The target is a carbohydrate binding module family 9 domain-containing protein from Bacteroidota.

Target sequence: MLVFLFSCTKPESNATSEEKNGSDTADRIGDGNYNAHKASEEIVIDGKGDEKSWDKATWAPLKYKWLGEDYTPEDFSGRYKILWNEDKIYYLVEITDDILNDQRPDPFNDWWEDDCLELFIDEDKSGGNHQFNHNAFAYHITLDYDAVDIGPDQKPHLYNKDVETKRTKNGNVYTWEVGMKVFKDTYKDGEDNPPVKLTEGKKLGFAVSYNDNDTTGGRENFVGSMEIPGEDKNRGWIDAGLFGTLELVK

Starting nanobody, numbered sequentially along the chain: DVQLVESGGGSVQAGGSLRLSCAASGKTSGLTVMGWFRQAPGKEREGVAAGNSIFEKLYYADSVKGRFTVSLDNAENTVYLQMNSLKPEDTALYYCAADFNPFIRALRPREYSYWGQGTQVTVSS

In silico complex, binder last:
Amino acid sequence: MLVFLFSCTKPESNATSEEKNGSDTADRIGDGNYNAHKASEEIVIDGKGDEKSWDKATWAPLKYKWLGEDYTPEDFSGRYKILWNEDKIYYLVEITDDILNDQRPDPFNDWWEDDCLELFIDEDKSGGNHQFNHNAFAYHITLDYDAVDIGPDQKPHLYNKDVETKRTKNGNVYTWEVGMKVFKDTYKDGEDNPPVKLTEGKKLGFAVSYNDNDTTGGRENFVGSMEIPGEDKNRGWIDAGLFGTLELVK
Amino acid sequence: DVQLVESGGGSVQAGGSLRLSCAASGKTSGLTVMGWFRQAPGKEREGVAAGNSIFEKLYYADSVKGRFTVSLDNAENTVYLQMNSLKPEDTALYYCAADFNPFIRALRPREYSYWGQGTQVTVSS
């Protein structure tokens, strides 16, 4: 079971939460948090993840079922790594999936019923509501590498100039490599926005999720990097307070 | 906290029409997807028709295309289902559902967070 029905209410987490062990956050990886090491070289977004800097990053699992049926590793499994440099956060995401479904290539027309990679980022880890605002970004990356989010105008936008993606396949393992610029909540769609210069010690809110659409077995999986407590499993799209901590380390 | 209340169900002869309504109340600001689902006895709940106000798109199951029309009234937080040319196989308990996430799959029942209690539609041959 990769989905925990863990109630994560900030006022009530003290009884069962591991957050009270604050000294364990230094190299902590998994359980919704991640310490990302700095890349020592340029990361070329080609879907291969063959740069030496990736060797020092530790794999974290996509193990929390947000929606969908239970699955076996033969049907789906996922894991991710994160690196950073002054300009970008980099993701390497490996998805083992028996079918990659791309039946809707239009980024504004039902693409989310195909497989997609979802990257959530809250630049200052402020938490709170991010529905229809840029307090956080929720990039939904299509099989055709379009990065889609909803702006304050309540309309979909492409963020392809901010998020670069490539993917490769080896057997039934798909490797997604992403380079992502980071922005403050002052971001304005359609304008030139200065990306944040990233620095050691910075903490961001983040989540990684994958929406798997396996039409051959009628299975559908939506898994993420942290637990979403309670019955409303779509809250991650609204509430950045659910995100894990991404800490940028040397 | 969102409550959904369906109305307009009933009995009709094959070939007839019914119009279902679903009103959302409570903390409804930001609802983006509303849809209709149905469950016949012994069968799984299935998507019938839905609307996404963000992508401005309507969705229909193949079995109802051309016969059913879904519409959204965003000012009233209400979704309607006009059901024409009804067949006995349309007999089911019809549910309204809604969600705040516009990226959910509109005809997939397991992706919706909020549900009504259902209204019965019965089509006699």

All structures and binding effects here come from computation, and none has been measured.

## Mutant 1

The nanobody's Phe55 to His in CDR2 and Arg105 to Pro in CDR3 make predicted affinity fall sharply. Phe55 normally rests on the target's Phe108, Trp112 and Pro156, while Arg105 forms a salt bridge with target Glu220 and hydrogen bonds to Asn211 and the Trp112 backbone. The mutant has no reliable pose. Histidine is more polar than phenylalanine and proline constrains the loop, so either could be responsible.

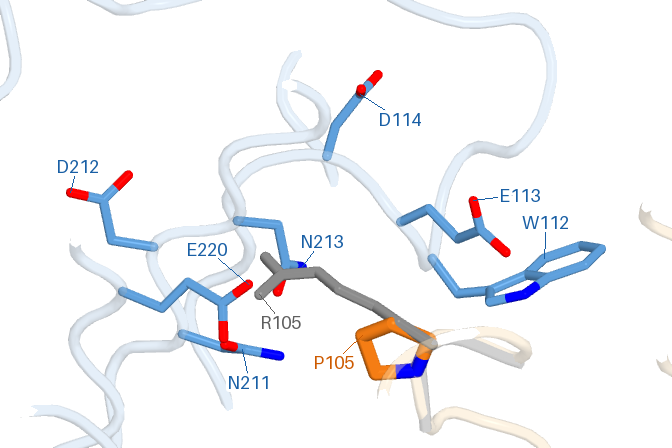
Arg105 to Pro near target Trp112, Asn211 and Glu220, with the old side chain gray, the new one orange and target residues blue. Throughout, dashed lines are the polar contacts of just the one model drawn; only those that persist from model to model count as bonds in the text.

## Mutant 2

With Phe103 to Thr and Tyr114 to Arg, both in CDR3, predicted affinity falls steeply. Phe103 sits in a largely hydrophobic target pocket lined by Trp111, His140, Val148, Asp149, Ile150 and Trp237, whereas Tyr114 only grazes target Asp232. The model cannot place this mutant convincingly. The likelier cause is that threonine is too small to fill the pocket.

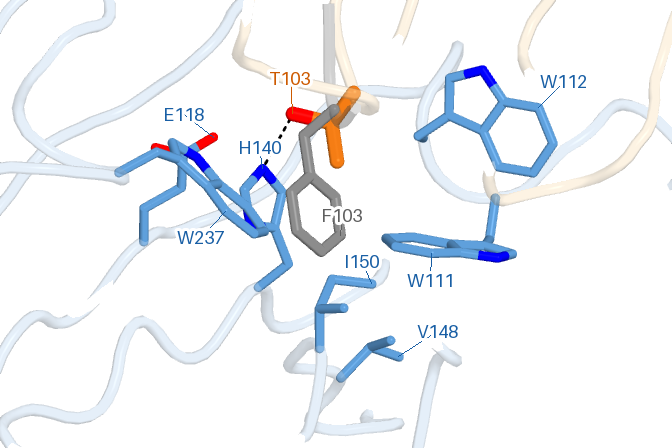
Phe103 to Thr among target Trp111, His140, Val148, Ile150 and Trp237.

## Mutant 3

Predicted affinity rises with Tyr59 to Met in CDR2 and Asp99 to Glu in CDR3. Position 59 gives up a hydrogen bond to target Asp110 for a light touch on Trp112. Glu99, like the aspartate before it, hydrogen bonds to target Asn234 and lies near the similarly charged Asp232. These contacts do not explain the gain. Both mutations carry forward as the working design.

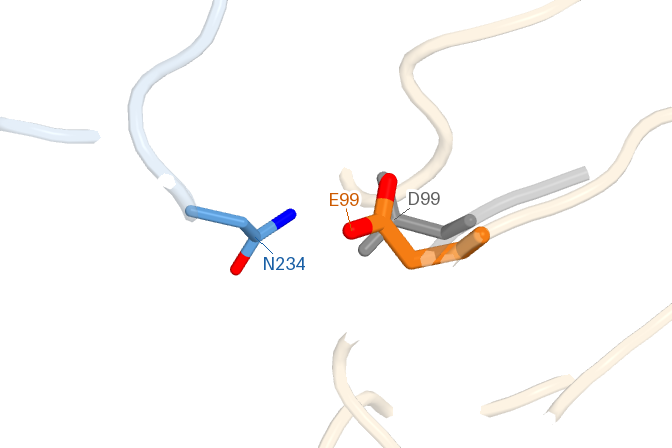
Asp99 to Glu beside target Asn234.

## Mutant 4

Ile54 to Leu, Phe55 to Met and Lys57 to Arg in CDR2, plus Arg108 to Tyr in CDR3, bring a large fall in predicted affinity. In the working design, Ile54 lies against target Phe132, Ile150 and Gln154, and Phe55 against Trp111, Val148 and Pro156. The nanobody's Lys57 and Arg108 make only marginal contact. No dependable pose emerges, perhaps because the hydrophobic pair at 54 and 55 needs the right shape as well as nonpolar character.

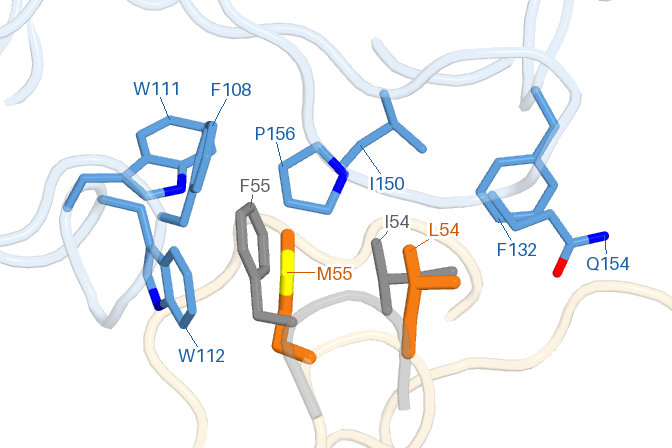
Ile54 to Leu and Phe55 to Met near target Trp111, Phe132, Ile150 and Pro156.

## Mutant 5

This mutant combines Phe103 to Trp, Arg105 to Tyr, Glu111 to Ser and Ser113 to Asn in CDR3, and predicted affinity rises. Trp103 meets the same pocket residues as phenylalanine, presumably filling the space more fully. Tyr105 trades contact with target Asn213 for packing on Trp112 and a backbone hydrogen bond to Glu220.

Ser111 leaves target Leu67 but keeps the backbone hydrogen bond to Asn234, and it removes a negative charge near Glu220. Asn113 retains the hydrogen bond to target Asp232 and adds packing. Any of these could help, even as the nanobody's Phe100 and Pro102 slip off target Ile238 and Trp237. All four mutations join the working design.

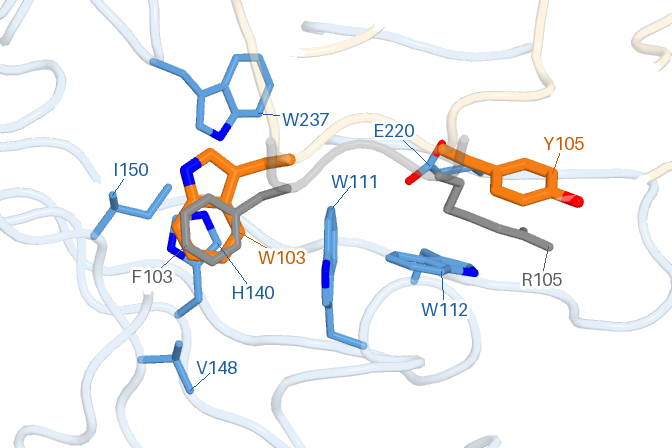
Phe103 to Trp and Arg105 to Tyr, with target Trp111, Trp112, His140, Glu220 and Trp237.

## Mutant 6

Ile104 to Lys and Ser111 to Tyr, both in CDR3, cause predicted affinity to fall. Where Ile104 only brushes the target, lysine forms a salt bridge with Glu118 and leans on Phe222. Tyr111 packs against target Leu67 and Glu220 and hydrogen bonds to the latter, but the backbone bond to Asn234 is gone. The pose shifts, and the nanobody's Asn113 stops packing on target Asp232. The longer side chains may gain their contacts by displacing the loop.

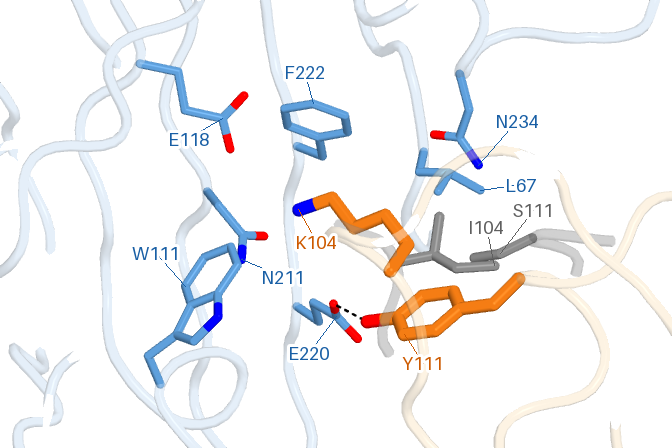
Ile104 to Lys and Ser111 to Tyr near target Leu67, Glu118, Glu220 and Phe222.

## Mutant 7

Predicted affinity falls a long way with Pro102 to Arg and Asn113 to Leu in CDR3. Arg102 keeps proline's contact with target Ile150 and adds a salt bridge to Asp149, but Leu113 cannot make asparagine's hydrogen bond to Asp232. The nanobody moves, separating Ile54 from target Gln154 and breaking the Phe100 backbone bond to Gln131. New hydrogen bonds from its Ser111 and Tyr114 evidently do not compensate. Losing proline's rigidity, the polar contact at 113 or both may unsettle the loop.

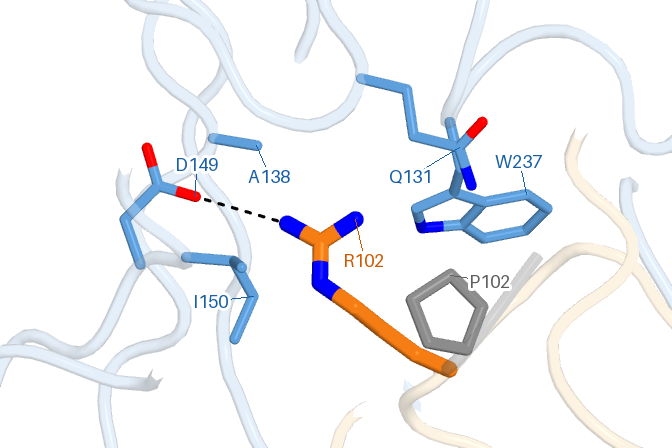
Pro102 to Arg near target Gln131, Asp149, Ile150 and Trp237.

## Mutant 8

Glu99 to Asp, Trp103 to Phe and Asn113 to Ser restore starting residues in CDR3, alongside Tyr105 to Ala, and predicted affinity falls. The restored residues keep the same target partners. Ala105 barely reaches target Trp112 and lacks the backbone bond to Glu220, while the nanobody's Phe100 and Pro102 recover their earlier packing. A less complete fit at 103 is a plausible cause, though this mutant does not isolate it.

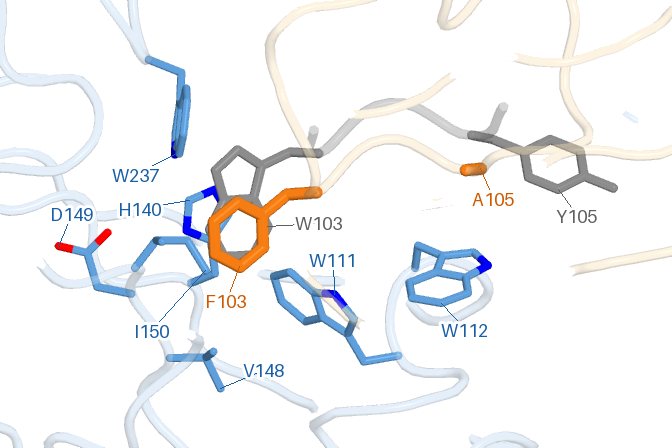
Trp103 to Phe and Tyr105 to Ala, with target Trp111, Trp112, His140 and Trp237.

## Mutant 9

Ile54 to Ala in CDR2 comes with Trp103 to Ala, Arg108 to Asn and Asn113 to Ser in CDR3, and predicted affinity falls heavily. The alanines remove side chains that cover target Phe132 and Ile150 and fill the pocket. Asparagine cannot form the salt bridge that Arg108 makes with target Glu220 in the working design. The mutant has no trustworthy pose, probably owing mostly to the lost hydrophobic bulk.

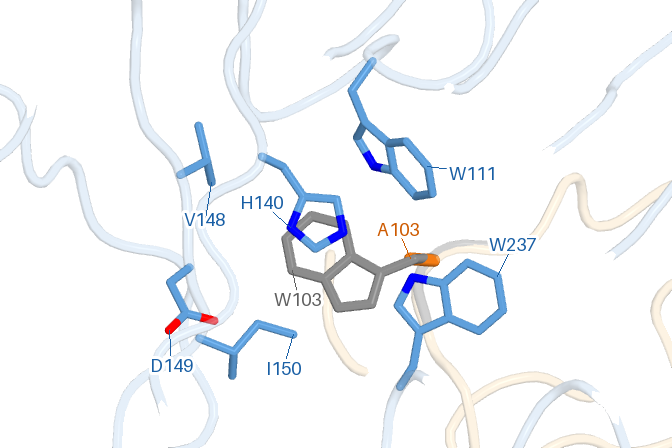
Trp103 to Ala, overlaid on the working design's pose, among target Trp111, His140, Ile150 and Trp237.

## Mutant 10

With Arg108 to Lys and Arg110 to Leu in CDR3, predicted affinity rises. Lys108 still lies against target Glu220, without arginine's salt bridge or its contact with Arg219. Leu110 gives up a salt bridge to target Glu69 and packs on both Gly68 and Glu69. The nanobody's Tyr105 also gains contact with target Phe222. Better packing may outweigh the ion pairs, which often contribute little when exposed to water. The working design takes both mutations.

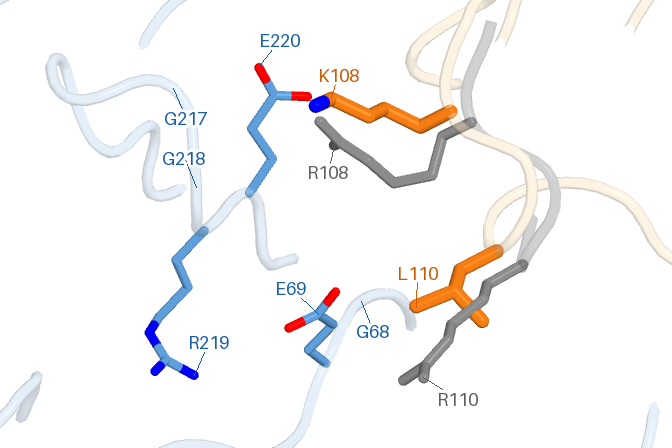
Arg108 to Lys and Arg110 to Leu near target Gly68, Glu69, Arg219 and Glu220.

## Mutant 11

Phe55 to Leu in CDR2, with Asn101 to Gln, Trp103 to Asn and Leu110 to Ser in CDR3, produces a steep fall in predicted affinity. The model finds no credible pose. The mutations remove the ring resting on target Trp111, Trp112 and Pro156, lengthen the side chain bonded to Asn234, and shrink the one against Gly68 and Glu69. A small polar residue at 103 is again a prime suspect.

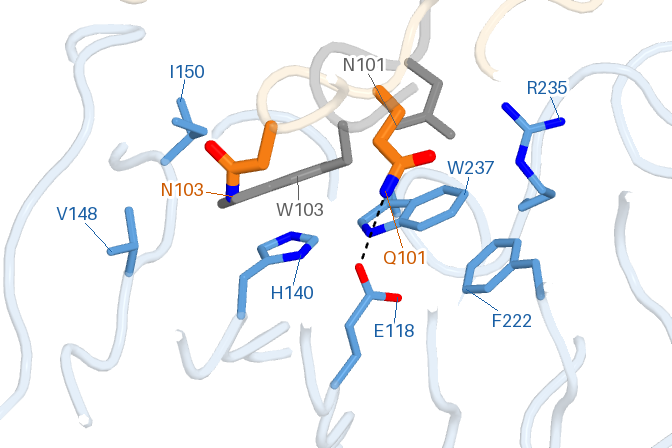
Trp103 to Asn and Asn101 to Gln near target His140, Val148, Ile150 and Trp237.

## Mutant 12

Predicted affinity falls with Ile54 to Leu in CDR2 and Tyr114 to Leu in CDR3. Leu54 touches the same target residues as isoleucine, namely Phe132, Ile150 and Gln154, and position 114 loses only a glancing contact with Asp232. The contacts offer little explanation, although isoleucine's branching may fit better or Tyr114 may support the loop.

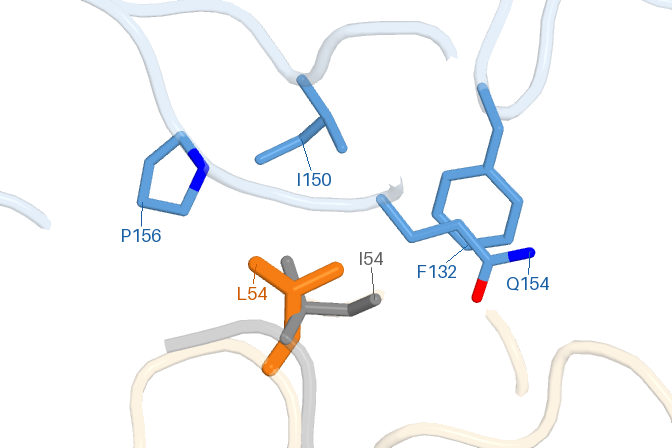
Ile54 to Leu against target Phe132, Ile150 and Gln154.

## Mutant 13

For Asn52 to Val in CDR2 and Tyr105 to Leu in CDR3, predicted affinity falls. Neither residue at 52 makes lasting target contact, and Leu105 keeps tyrosine's partners, target Glu220 and Phe222. Yet the pose shifts, with Trp103 losing target Asp149 and Leu110 losing Gly68. The effect may be indirect, through the shape of either loop.

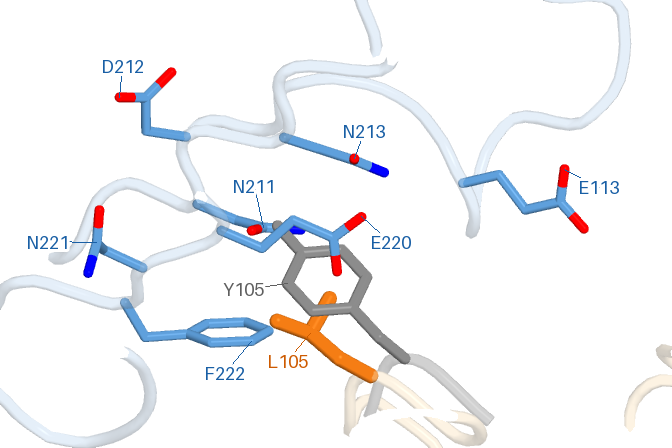
Tyr105 to Leu beside target Glu220 and Phe222.

## Mutant 14

Phe100 to Arg and Tyr105 to Ala, both in CDR3, leave predicted affinity essentially unchanged. Arg100 preserves the backbone hydrogen bond to target Gln131 and adds packing on Ile238. Ala105 loses target Glu220 and Phe222, and the nanobody's Lys108 also comes away from Glu220. Either the gain offsets the losses or neither side chain matters much. The working design stays as it is.

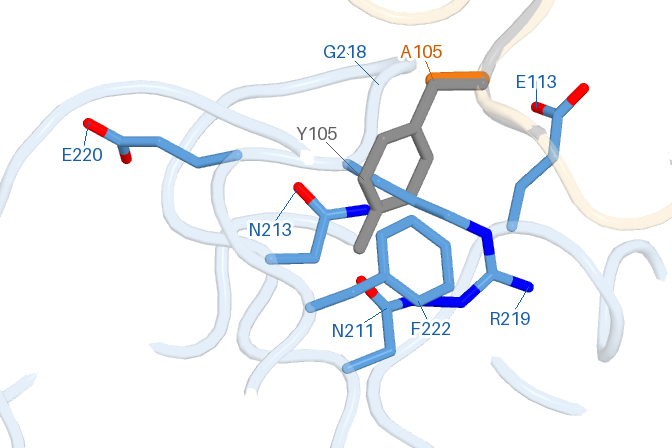
Tyr105 to Ala near target Glu220 and Phe222.

## Mutant 15

With Phe100 to Lys and Asn101 to Pro in CDR3, predicted affinity falls drastically. In the working design, Asn101 hydrogen bonds to target Asn234 and packs against Trp237, and Phe100 binds Gln131 through its backbone. The mutant cannot be placed with confidence. Since a positive charge at 100 is tolerated in mutant 14, proline is the likelier cause, as it removes the side-chain amide and restricts the backbone.

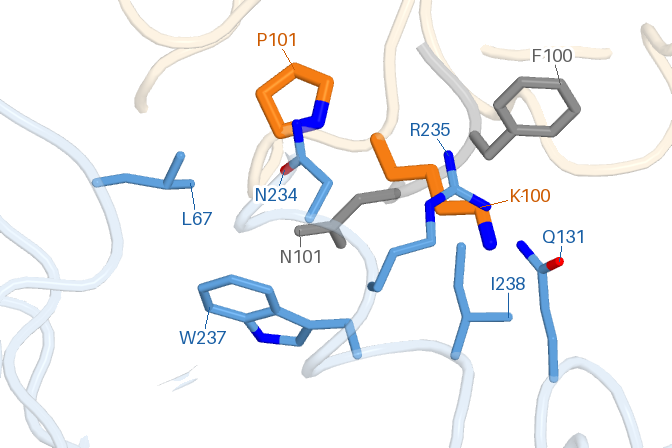
Asn101 to Pro and Phe100 to Lys, overlaid on the working design's pose, near target Gln131, Asn234 and Trp237.

## What the predictions favor

The best design is mutant 10, which also carries the mutations of mutants 3 and 5. Its predicted affinity is far above that of the starting nanobody, and its modelled interface is moderately confident.

Final sequence: DVQLVESGGGSVQAGGSLRLSCAASGKTSGLTVMGWFRQAPGKEREGVAAGNSIFEKLMYADSVKGRFTVSLDNAENTVYLQMNSLKPEDTALYYCAAEFNPWIYALKPLSYNYWGQGTQVTVSS

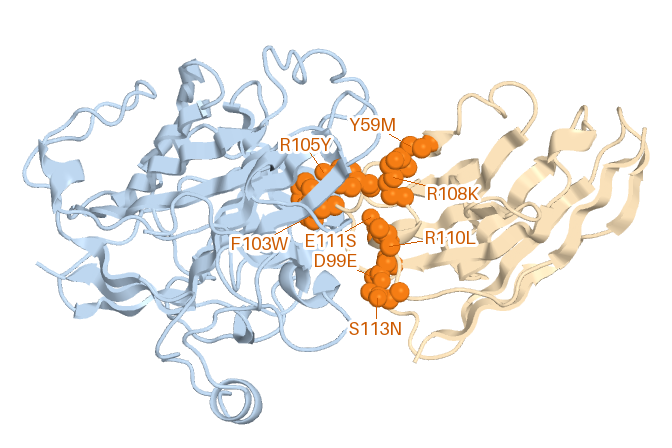
The final complex, with the target pale blue, the nanobody pale orange and side chains that differ from the start as orange spheres.

The predictions favor a large aromatic at nanobody position 103, tryptophan in the best design, filling the pocket around target Trp111, His140, Val148, Ile150 and Trp237. They also favor hydrophobic Ile54 and Phe55 against the neighboring target surface. Polar contacts hold CDR3 alongside: Glu99, Asn101 and the Ser111 backbone bond to target Asn234, Asn113 to Asp232, and the Phe100 backbone to Gln131. At the edge, Tyr105, Lys108 and Leu110 provide packing without salt bridges, though the ring at 105 appears dispensable alongside Arg100.

Most of these preferences are inferred from combined mutations. On that evidence, avoid small residues at 103, substitutions at 54 and 55, new prolines at 101 or 105, and added salt bridges that come at the cost of shifting the pose.